# Substitutions in a nanobody against a Rhodomicrobium methyltransferase

The target was a type 11 methyltransferase from Rhodomicrobium, possibly a single domain of the protein.

Target sequence: MYDDVTHLRDFYASPLGQHARRIIAHRVRARWDNVSGLDVVGLGYAAPYLRIFSGEARTTAALMPYRQGAVQWPSEGPFRAALVSDTELPMRDKSVDCVLVVHGLEHVDARHNYLREIWRVLMPHGRLILVAPNRRGAWARFESTPFGHGRPYSLRQMEDLLRDALFEPVGVTPCLFAPPFRARYLPFAATAWERAGAGLWPAFAGVLIVEAVKLAYAEIRVSVKKPAFASMPALNGGLSPARRHPDDGGKPRSPAFRDPLGD

Starting nanobody sequence: QVKLEESGGGLVQAGGSLRLSCAASGSISSILLMGWFRQAPGKEREFVADIKWSDGKKYYADSVKGRFTIYRDNYKNTVYLQMNSLKPEDTAVYYCNALDRSTGRSYWGQGTQVTVSS

Structure prediction before any mutation:
């Protein structure tokens, strides 16, 4: 069952939610350290995390589940949010470079179809990041935050789901090690909690961030008829100038040497 | 470091054939995908073909399917692109790409020019 969108928004306005957003966004940014000219789409409730790519990415859009509801996003300027079903996205085949899922996978019953629809809209070698509560972590056990809602997965389960949907995991970052009920202390010790957890108990991270790449193969006949709405303009045109520019100012680096668990 | 070295580009008349090759060397721990992209002047880089290294499955863009064939040398980190029935629209710089399974990083070659004259 999806959380109501207003409760998600309120969580991310709270000190605890700001802490979670900061930690997770930092790690997501480390994996996608240069998205210039790329189309980036968020699924579930990913809007708090898409801001880090606004102004750099060619396009950012927040696609929110019907059963969750939608908020205006961005809060200023043209709307780039839409309501979507879990299994029928409004983009054409091979039209999106990066998909970020937050508060999504753990709420979906048809998980395989969900991931296969994401697969359909991604470009060849396109990237998916799943952000989900870790079954072995404390945050999945406390319903006081949205990360305690839905069906939590272990890392192995997430990797199996991804591989079954024709993705190959290429990065795992466990994070969010501080307990979900110590908001008044988090601003002063946030880095220490993350470093200590990463070094001493990485398996008990509150959240798993798993990056995977789309595997394309000769049976790309898994075609899904595209509704007229699949014309989200900038995302569907193949207009992204440099989808995957390895030499794209090719020095976005250095996130790999920052303290990213799993690298 | 991983290095990709392409060869085989050149000028050919429409209907002709070329064979590109790309050799990967250096400290790549394992290849997940290796293949080819191309970029025509004033256009965006586009996917052409690749091979999944573990099982040899091949993937082609619709625009080249049936005309191009990708294959690998099982004993080397080398991939080939046989390009038949070339059209002027195939004129582009062709880039080799390799994706490292363990790091998720993509590596690119310097590109080789293919020009198809009508």
């Amino acid at each position: 069952m999806y959380d109501d969108v207003t409760h998600l928004r309120d969580f991310y306005a709270s000190p605890l939610g700001q802490h979670a957003r900061r930690i997770i966004a930092h790690r997501v940014r480390a994996r996608w350290d240069n998205v210039s000219g790329l189309d980036v789409v968020g699924l579930g409730y990913a809007a708090p995390y898409l801001r880090i790519f606004s102004g750099e990415a060619r396009t950012t859009a927040a696609l929110m589940p019907y059963r969750q509801g939608a908020v205006q996003w961005p809060s200023e300027g043209p709307f780039r949010a839409a309501l979507v079903s879990d299994t029928e996205l409004p983009m054409r085949d091979k039209s999106v470079d990066c998909v970020l899922v937050v508060h999504g996978l753990e709420h979906v019953d048809a998980r395989h179809n969900y991931l296969r629809e994401i697969w359909r809209v991604l470009m060849p070698h396109g990237r998916l990041i799943l952000v989900a509560p870790n079954r072995r972590g404390a945050w999945a056990r406390f319903e006081s935050t949205p990360f305690g809602h839905g069906r939590p997965y272990s890392l192995r389960q997430m990797e199996d789901l991804l591989r079954d949907a024709l993705f190959e995991p290429v990065g795992v970052t466990p994070c969010l090690f501080a307990p979900p009920f110590r908001a008044r202390y988090l601003p002063f010790a946030a880095t220490a909690w993350e470093r200590a957890g990463a070094g001493l108990w990485p398996a008990f991270a509150g959240v798993l961030i798993v990056e995977a790449v789309k595997l394309a193969y000769a049976e790309i006949r898994v075609s899904v008829k595209k509704p007229a709405f699949a014309s989200m303009p900038a995302l569907n045109g193949g207009l992204s100038p440099a989808r995957r520019h390895p030499d794209d100012g090719g020095k976005p680096r250095s996130p790999a040497f920052r303290d990213p668990l799993g690298d | 470091q991983v290095k990709l070295e392409e060869s085989g580009g050149g000028l050919v008349q429409a209907g002709g054939s070329l064979r590109l090759s790309c050799a990967a060397s250096g400290s790549i721990s394992s290849i997940l995908l290796m293949g080819w992209f191309r970029q025509a002047p004033g256009k965006e880089r586009e996917f052409v073909a690749d091979i999944k290294w573990s099982d040899g499955k091949k993937y082609y863009a619709d625009s080249v399917k049936g005309r191009f064939t990708i294959y690998r040398d099982n004993y080397k980190n080398t991939v080939y692109l046989q390009m038949n029935s070339l059209k002027p629209e195939d004129t582009a710089v062709y880039y080799c790409n390799a994706l490292d399974r363990s790091t998720g990083r993509s590596y690119w070659g310097q590109g080789t020019q293919v020009t198809v004259s009508s």

The site comprised strand residues, including H125, R127, E168 and V213, the helical R31, and loops carrying D33, P124 and L215 to A218. Numbering runs sequentially along each chain rather than following an antibody scheme.

All structures and binding effects here were computed, not measured. Each candidate was built on and compared with the baseline, the best design up to that point.

## Y59V, T103W and G104I

Binding-wise, the Y59V/T103W/G104I candidate was predicted to be severely impaired. In the baseline, binder Y59 in CDR2 lay against target A216 and Y217, while the CDR3 backbone at T103 and G104 hydrogen-bonded to target R31 and R127. No reliable complex emerged, perhaps because bulky side chains hindered that close backbone approach.

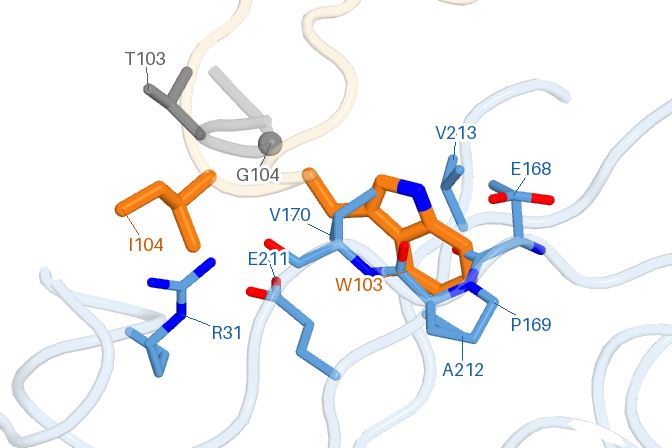
T103W and G104I on the baseline pose near target R31, E168 and V213, with old side chains gray, new ones orange and target residues blue. In every panel, a dashed line is a polar contact in that particular model; only those that persist from model to model count as bonds in the text.

## K57R and Y59W

Predicted affinity following K57R and Y59W turned out far lower. Both original CDR2 residues rested on target Y217. The replacements kept the charge and aromatic character but were larger; with no dependable pose, crowding remained only a possibility.

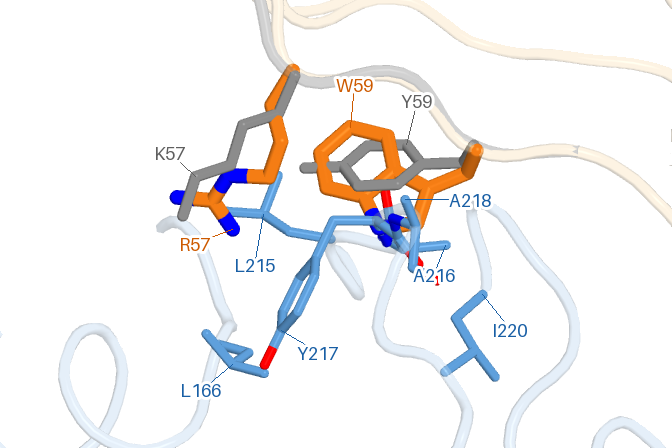
K57R and Y59W on the baseline pose beside target A216 and Y217.

## Y59I and G104I

For Y59I with G104I, the computed verdict was a large loss in affinity. The binder's placement became uncertain. Isoleucine removed the ring lying on target Y217 and restricted the flexible backbone that bonded to target R127; either could have mattered.

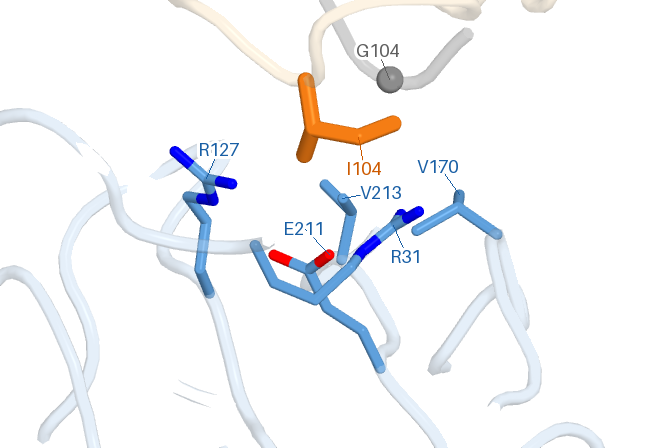
G104I near target R31, R127 and V213.

## L32Q, D50G and Y59K

Following L32Q, D50G and Y59K, the binder was expected to hold the target far less tightly. No credible arrangement was found. Glycine removed the CDR2 carboxylate that hydrogen-bonded to target H125, while polar residues replaced CDR1's L32 against target E168 and Y59 against target Y217.

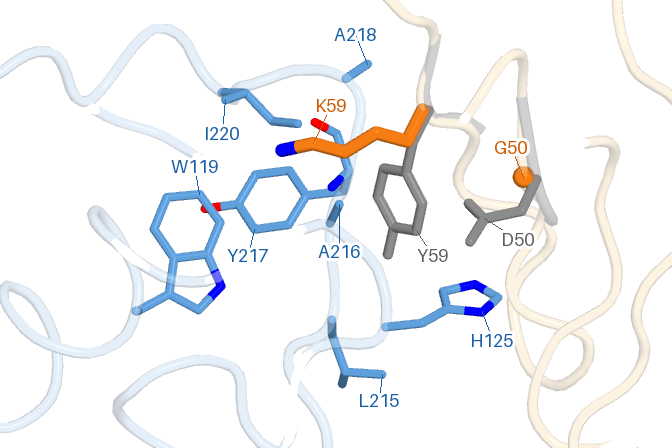
D50G and Y59K on the baseline pose near target H125 and Y217.

## L33V, K58T and S106D

With L33V, K58T and S106D made, modelled binding was much worse. Binder L33 in CDR1 had touched target H125 and L215, K58 in CDR2 had no stable partner, and S106 in CDR3 grazed target R127. Aspartate might seem suited to that arginine, but the pose was unresolved and the old contacts did not explain the loss.

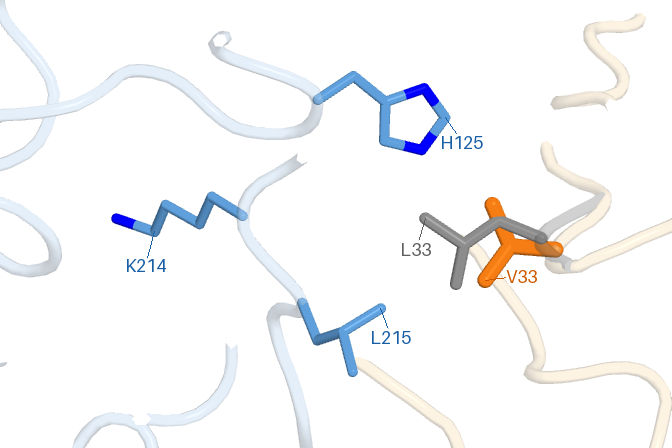
L33V on the baseline pose beside target H125 and L215.

## L33H and Y59K

The L33H/Y59K candidate was greatly impaired in predicted binding. It had no well-defined docking position. Both substitutions put more polar groups at packing contacts, against target L215 and Y217 respectively, plausibly making burial less favorable.

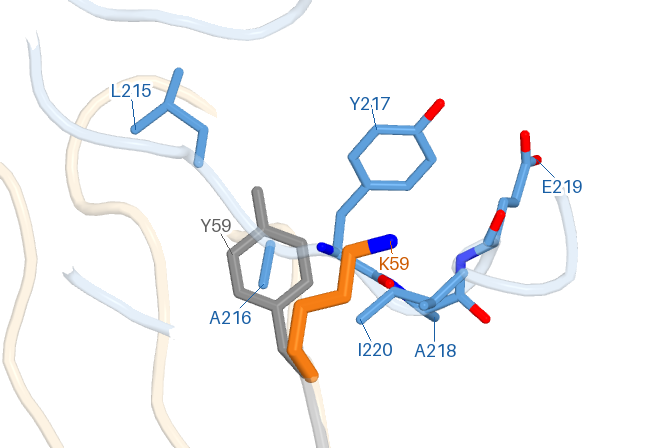
Y59K on the baseline pose near target A216 and Y217.

## L32P and L99M

Computed affinity after L32P and L99M came out far lower. Proline may have distorted CDR1 where it met target E168, and methionine replaced a branched CDR3 side chain on target V213 with a more flexible one. No trustworthy complex was available to separate the effects.

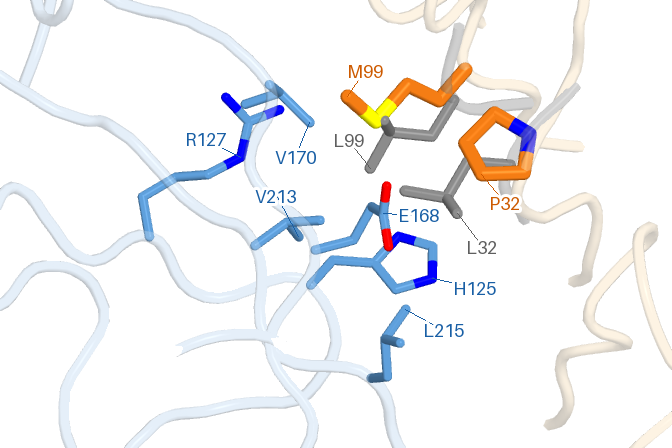
L32P and L99M on the baseline pose near target E168 and V213.

## N97I and R105K

The prediction for N97I with R105K was a gain in affinity. In CDR3, I97 traded asparagine's hydrogen bond to target H125 for packing, and K105 brushed target R127, where the arginine had lacked a steady partner. The pose shifted: binder S106 gained a hydrogen bond to target R127, and binder L33 left target L215. Neither substitution could be credited alone, and both entered the baseline.

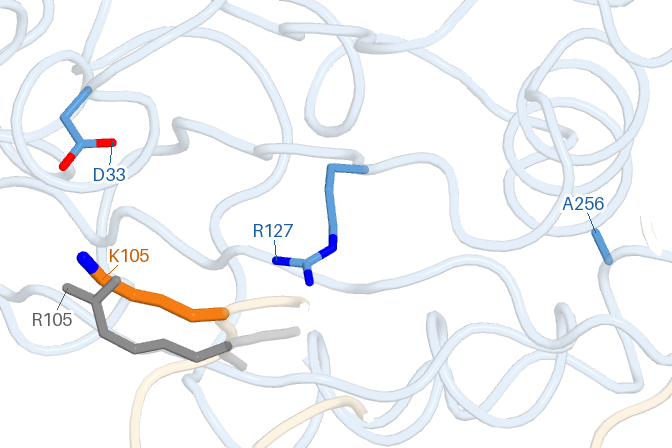
R105K near target D33 and R127.

## L33V, I97N and S106N

Following L33V, I97N and S106N, the binder was predicted to bind more tightly. V33 still contacted target H125, the restored N97 hydrogen-bonded to it, and N106 bonded to its backbone in place of serine's link to target R127. As the pose adjusted, binder L32, Y59 and L99 reached target L215, I220 and H125 respectively.

Combining polar and nonpolar contacts around the histidine probably helped. L33V had also appeared in an earlier losing combination, showing how little a grouped result says about one member. All three changes were carried forward.

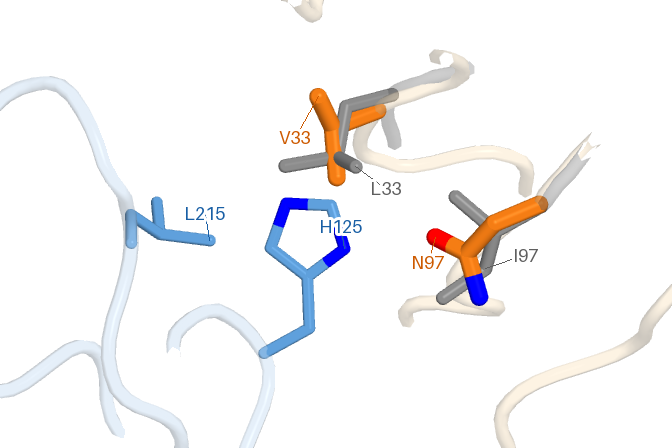
L33V and I97N near target H125 and L215, with the old binder laid onto the new pose.

## G56N and L99V

Once G56N and L99V were made, the model had the binder binding better. Position 56 in CDR2 made no lasting target contact before or after. V99 kept leucine's packing on target H125 and V213, and a shift brought binder L32 onto V213 too. The shorter side chain may have allowed a closer fit, though an indirect effect of N56 was possible. Both joined the baseline.

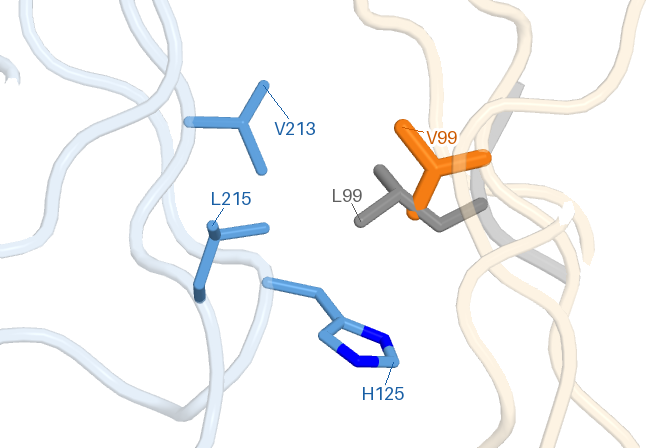
L99V among target H125, V213 and L215.

## V33K and Y59K

In predicted binding, the V33K/Y59K candidate was strongly impaired. The nanobody adopted a different pose, and these positions left target H125, A216 and Y217. Binder K33 instead met target N34 and S36 and formed a salt bridge with target E56, while K59 bonded to the S36 backbone. These new polar contacts apparently did not replace the original packing.

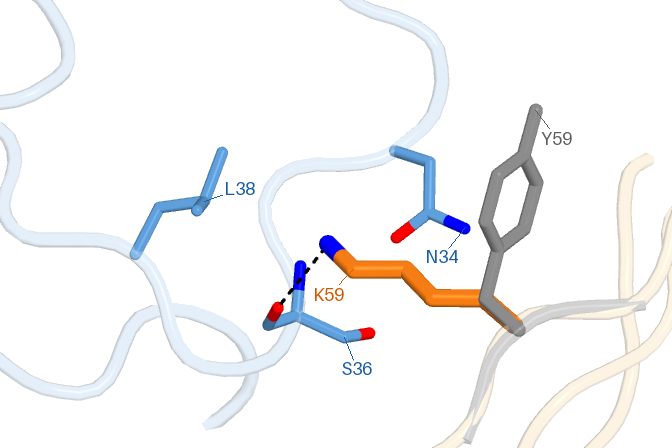
Y59K near target N34, S36 and L38, with the old binder laid onto the new pose.

## L32I and N97R

Expected affinity following L32I and N97R was far lower. No convincing pose remained. Isoleucine altered the branching against target E168 and V213, while arginine put a long cation where a small amide had bonded to target H125. The latter seemed more disruptive but was not isolated.

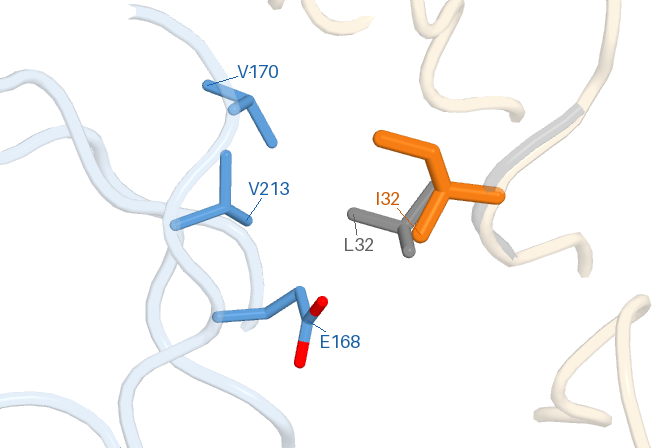
L32I on the baseline pose near target E168, V170 and V213.

## D50L and K105F

For D50L with K105F, the calculation pointed to a large affinity loss. Hydrophobic side chains could supply neither binder D50's hydrogen bond to target H125 nor the salt bridge that K105 by then made with target D33. The candidate's placement was unreliable.

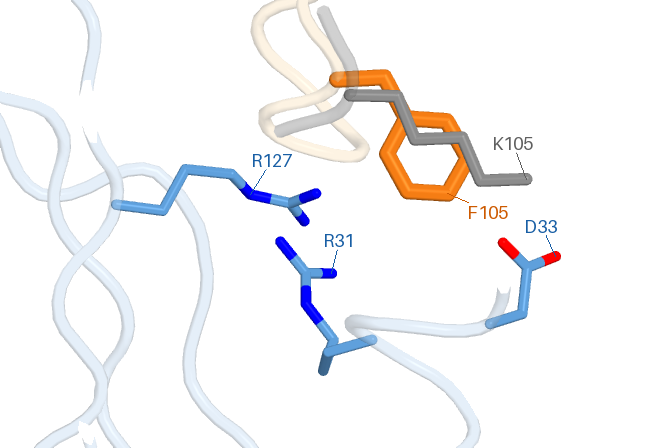
K105F near target R31, D33 and R127.

## G104W and N106T

After G104W and N106T, the binder was predicted to bind much less tightly. The complex was poorly defined. Tryptophan may have obstructed the backbone's approach to target R127, and threonine may have been too short to reach the target H125 backbone.

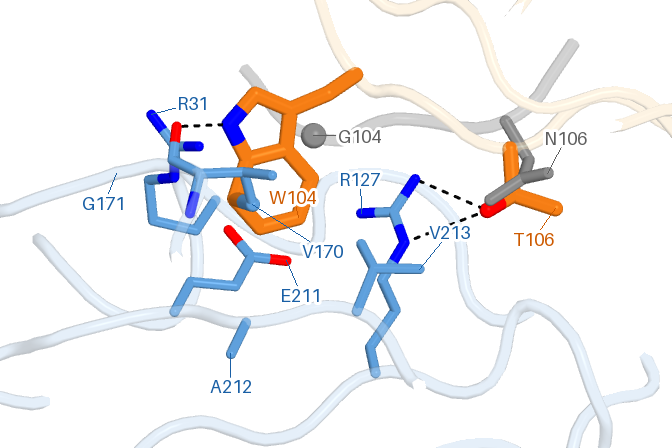
G104W and N106T near target R31, R127 and V213.

## Y59E, R101Y and T103D

With Y59E, R101Y and T103D in place, modelled binding was worse. In a shifted pose, E59 retained its packing and bonded to the target A218 backbone, while D103 kept its backbone bonds to target R31 and R127. Y101 in CDR3 hydrogen-bonded to target E168 and the P169 backbone and touched target V170, but gave up arginine's salt bridge to E168. That charge pair may have outweighed the additions.

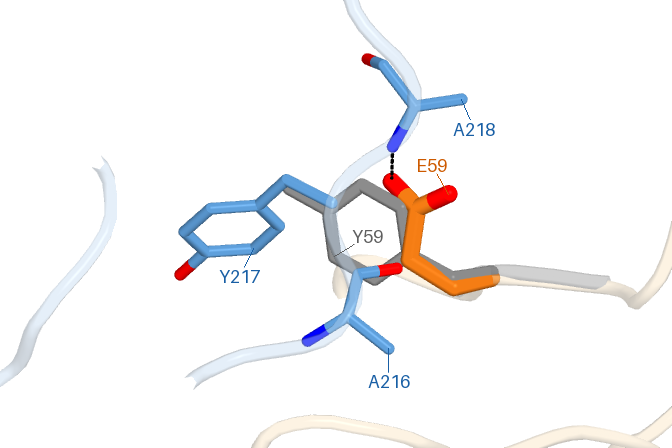
Y59E beside target A216, Y217 and A218, with the old binder laid onto the new pose.

## R101K and K105W

Binding-wise, R101K with K105W left the candidate heavily impaired in the prediction. K101 lost target E168 and only skimmed target V170, so positive charge alone did not preserve the salt bridge. W105 bonded to the target R31 backbone and lay against target D33 without pairing with its charge. Although a shift brought binder Y59 onto target A218, the lost ionic contacts probably dominated.

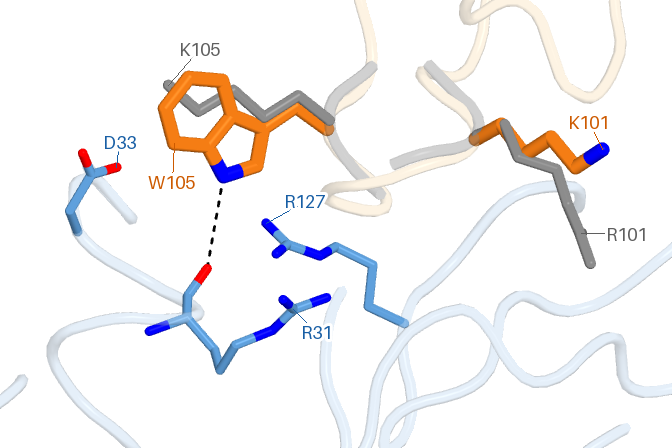
R101K and K105W with target R31, D33 and R127, the old binder laid onto the new pose.

## Y59G, S102T and K105N

Predicted affinity following Y59G, S102T and K105N was essentially unchanged. G59 kept only marginal contact with target A216 and Y217, T102 preserved a CDR3 backbone bond to target R31, and N105 exchanged the target D33 salt bridge for a hydrogen bond to target R127. The pose moved, bringing framework F37 onto target M123. Neither Y59 nor K105 was therefore indispensable in this combination. The baseline was retained.

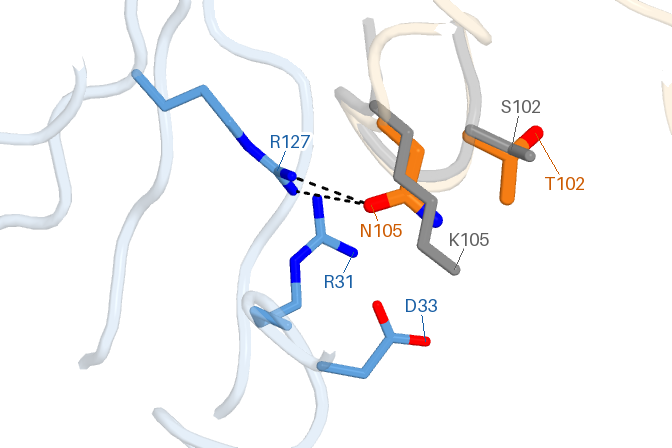
S102T and K105N near target R31, D33 and R127.

## The resulting design

The best design carried L33V, G56N, L99V, R105K and S106N. Its predicted binding was far better than the starting nanobody's, and its interface was modelled with confidence.

Final sequence: QVKLEESGGGLVQAGGSLRLSCAASGSISSILVMGWFRQAPGKEREFVADIKWSDNKKYYADSVKGRFTIYRDNYKNTVYLQMNSLKPEDTAVYYCNAVDRSTGKNYWGQGTQVTVSS

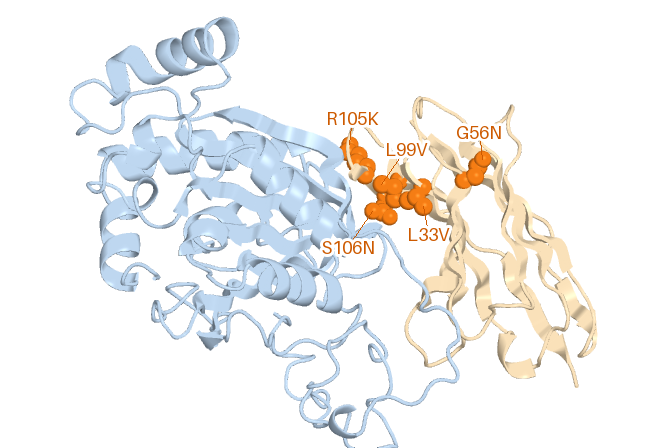
The final complex, with the target pale blue, the binder pale orange and side chains differing from the start as orange spheres.

## What the target wants from a binder

The predictions favored surrounding target H125 with compact hydrogen-bonding residues, binder D50, N97 and N106, and small hydrophobic ones, V33 and V99. Binder L32 covered target E168 and V213, framework F37 and F47 covered target P124, and Y59 lay on target A216 and Y217.

In CDR3, they favored arginine at 101 for target E168 and an unobstructed backbone from 102 to 104 for target R31 and R127, with glycine at 104. Position 105 suited lysine facing target D33, or asparagine facing target R127 in one combination.

They disfavored candidates with bulk at binder position 104, aromatics at 105, lysine at 59, or replacement of D50 or R101. Because substitutions always came in groups, these preferences remained inferences about individual positions.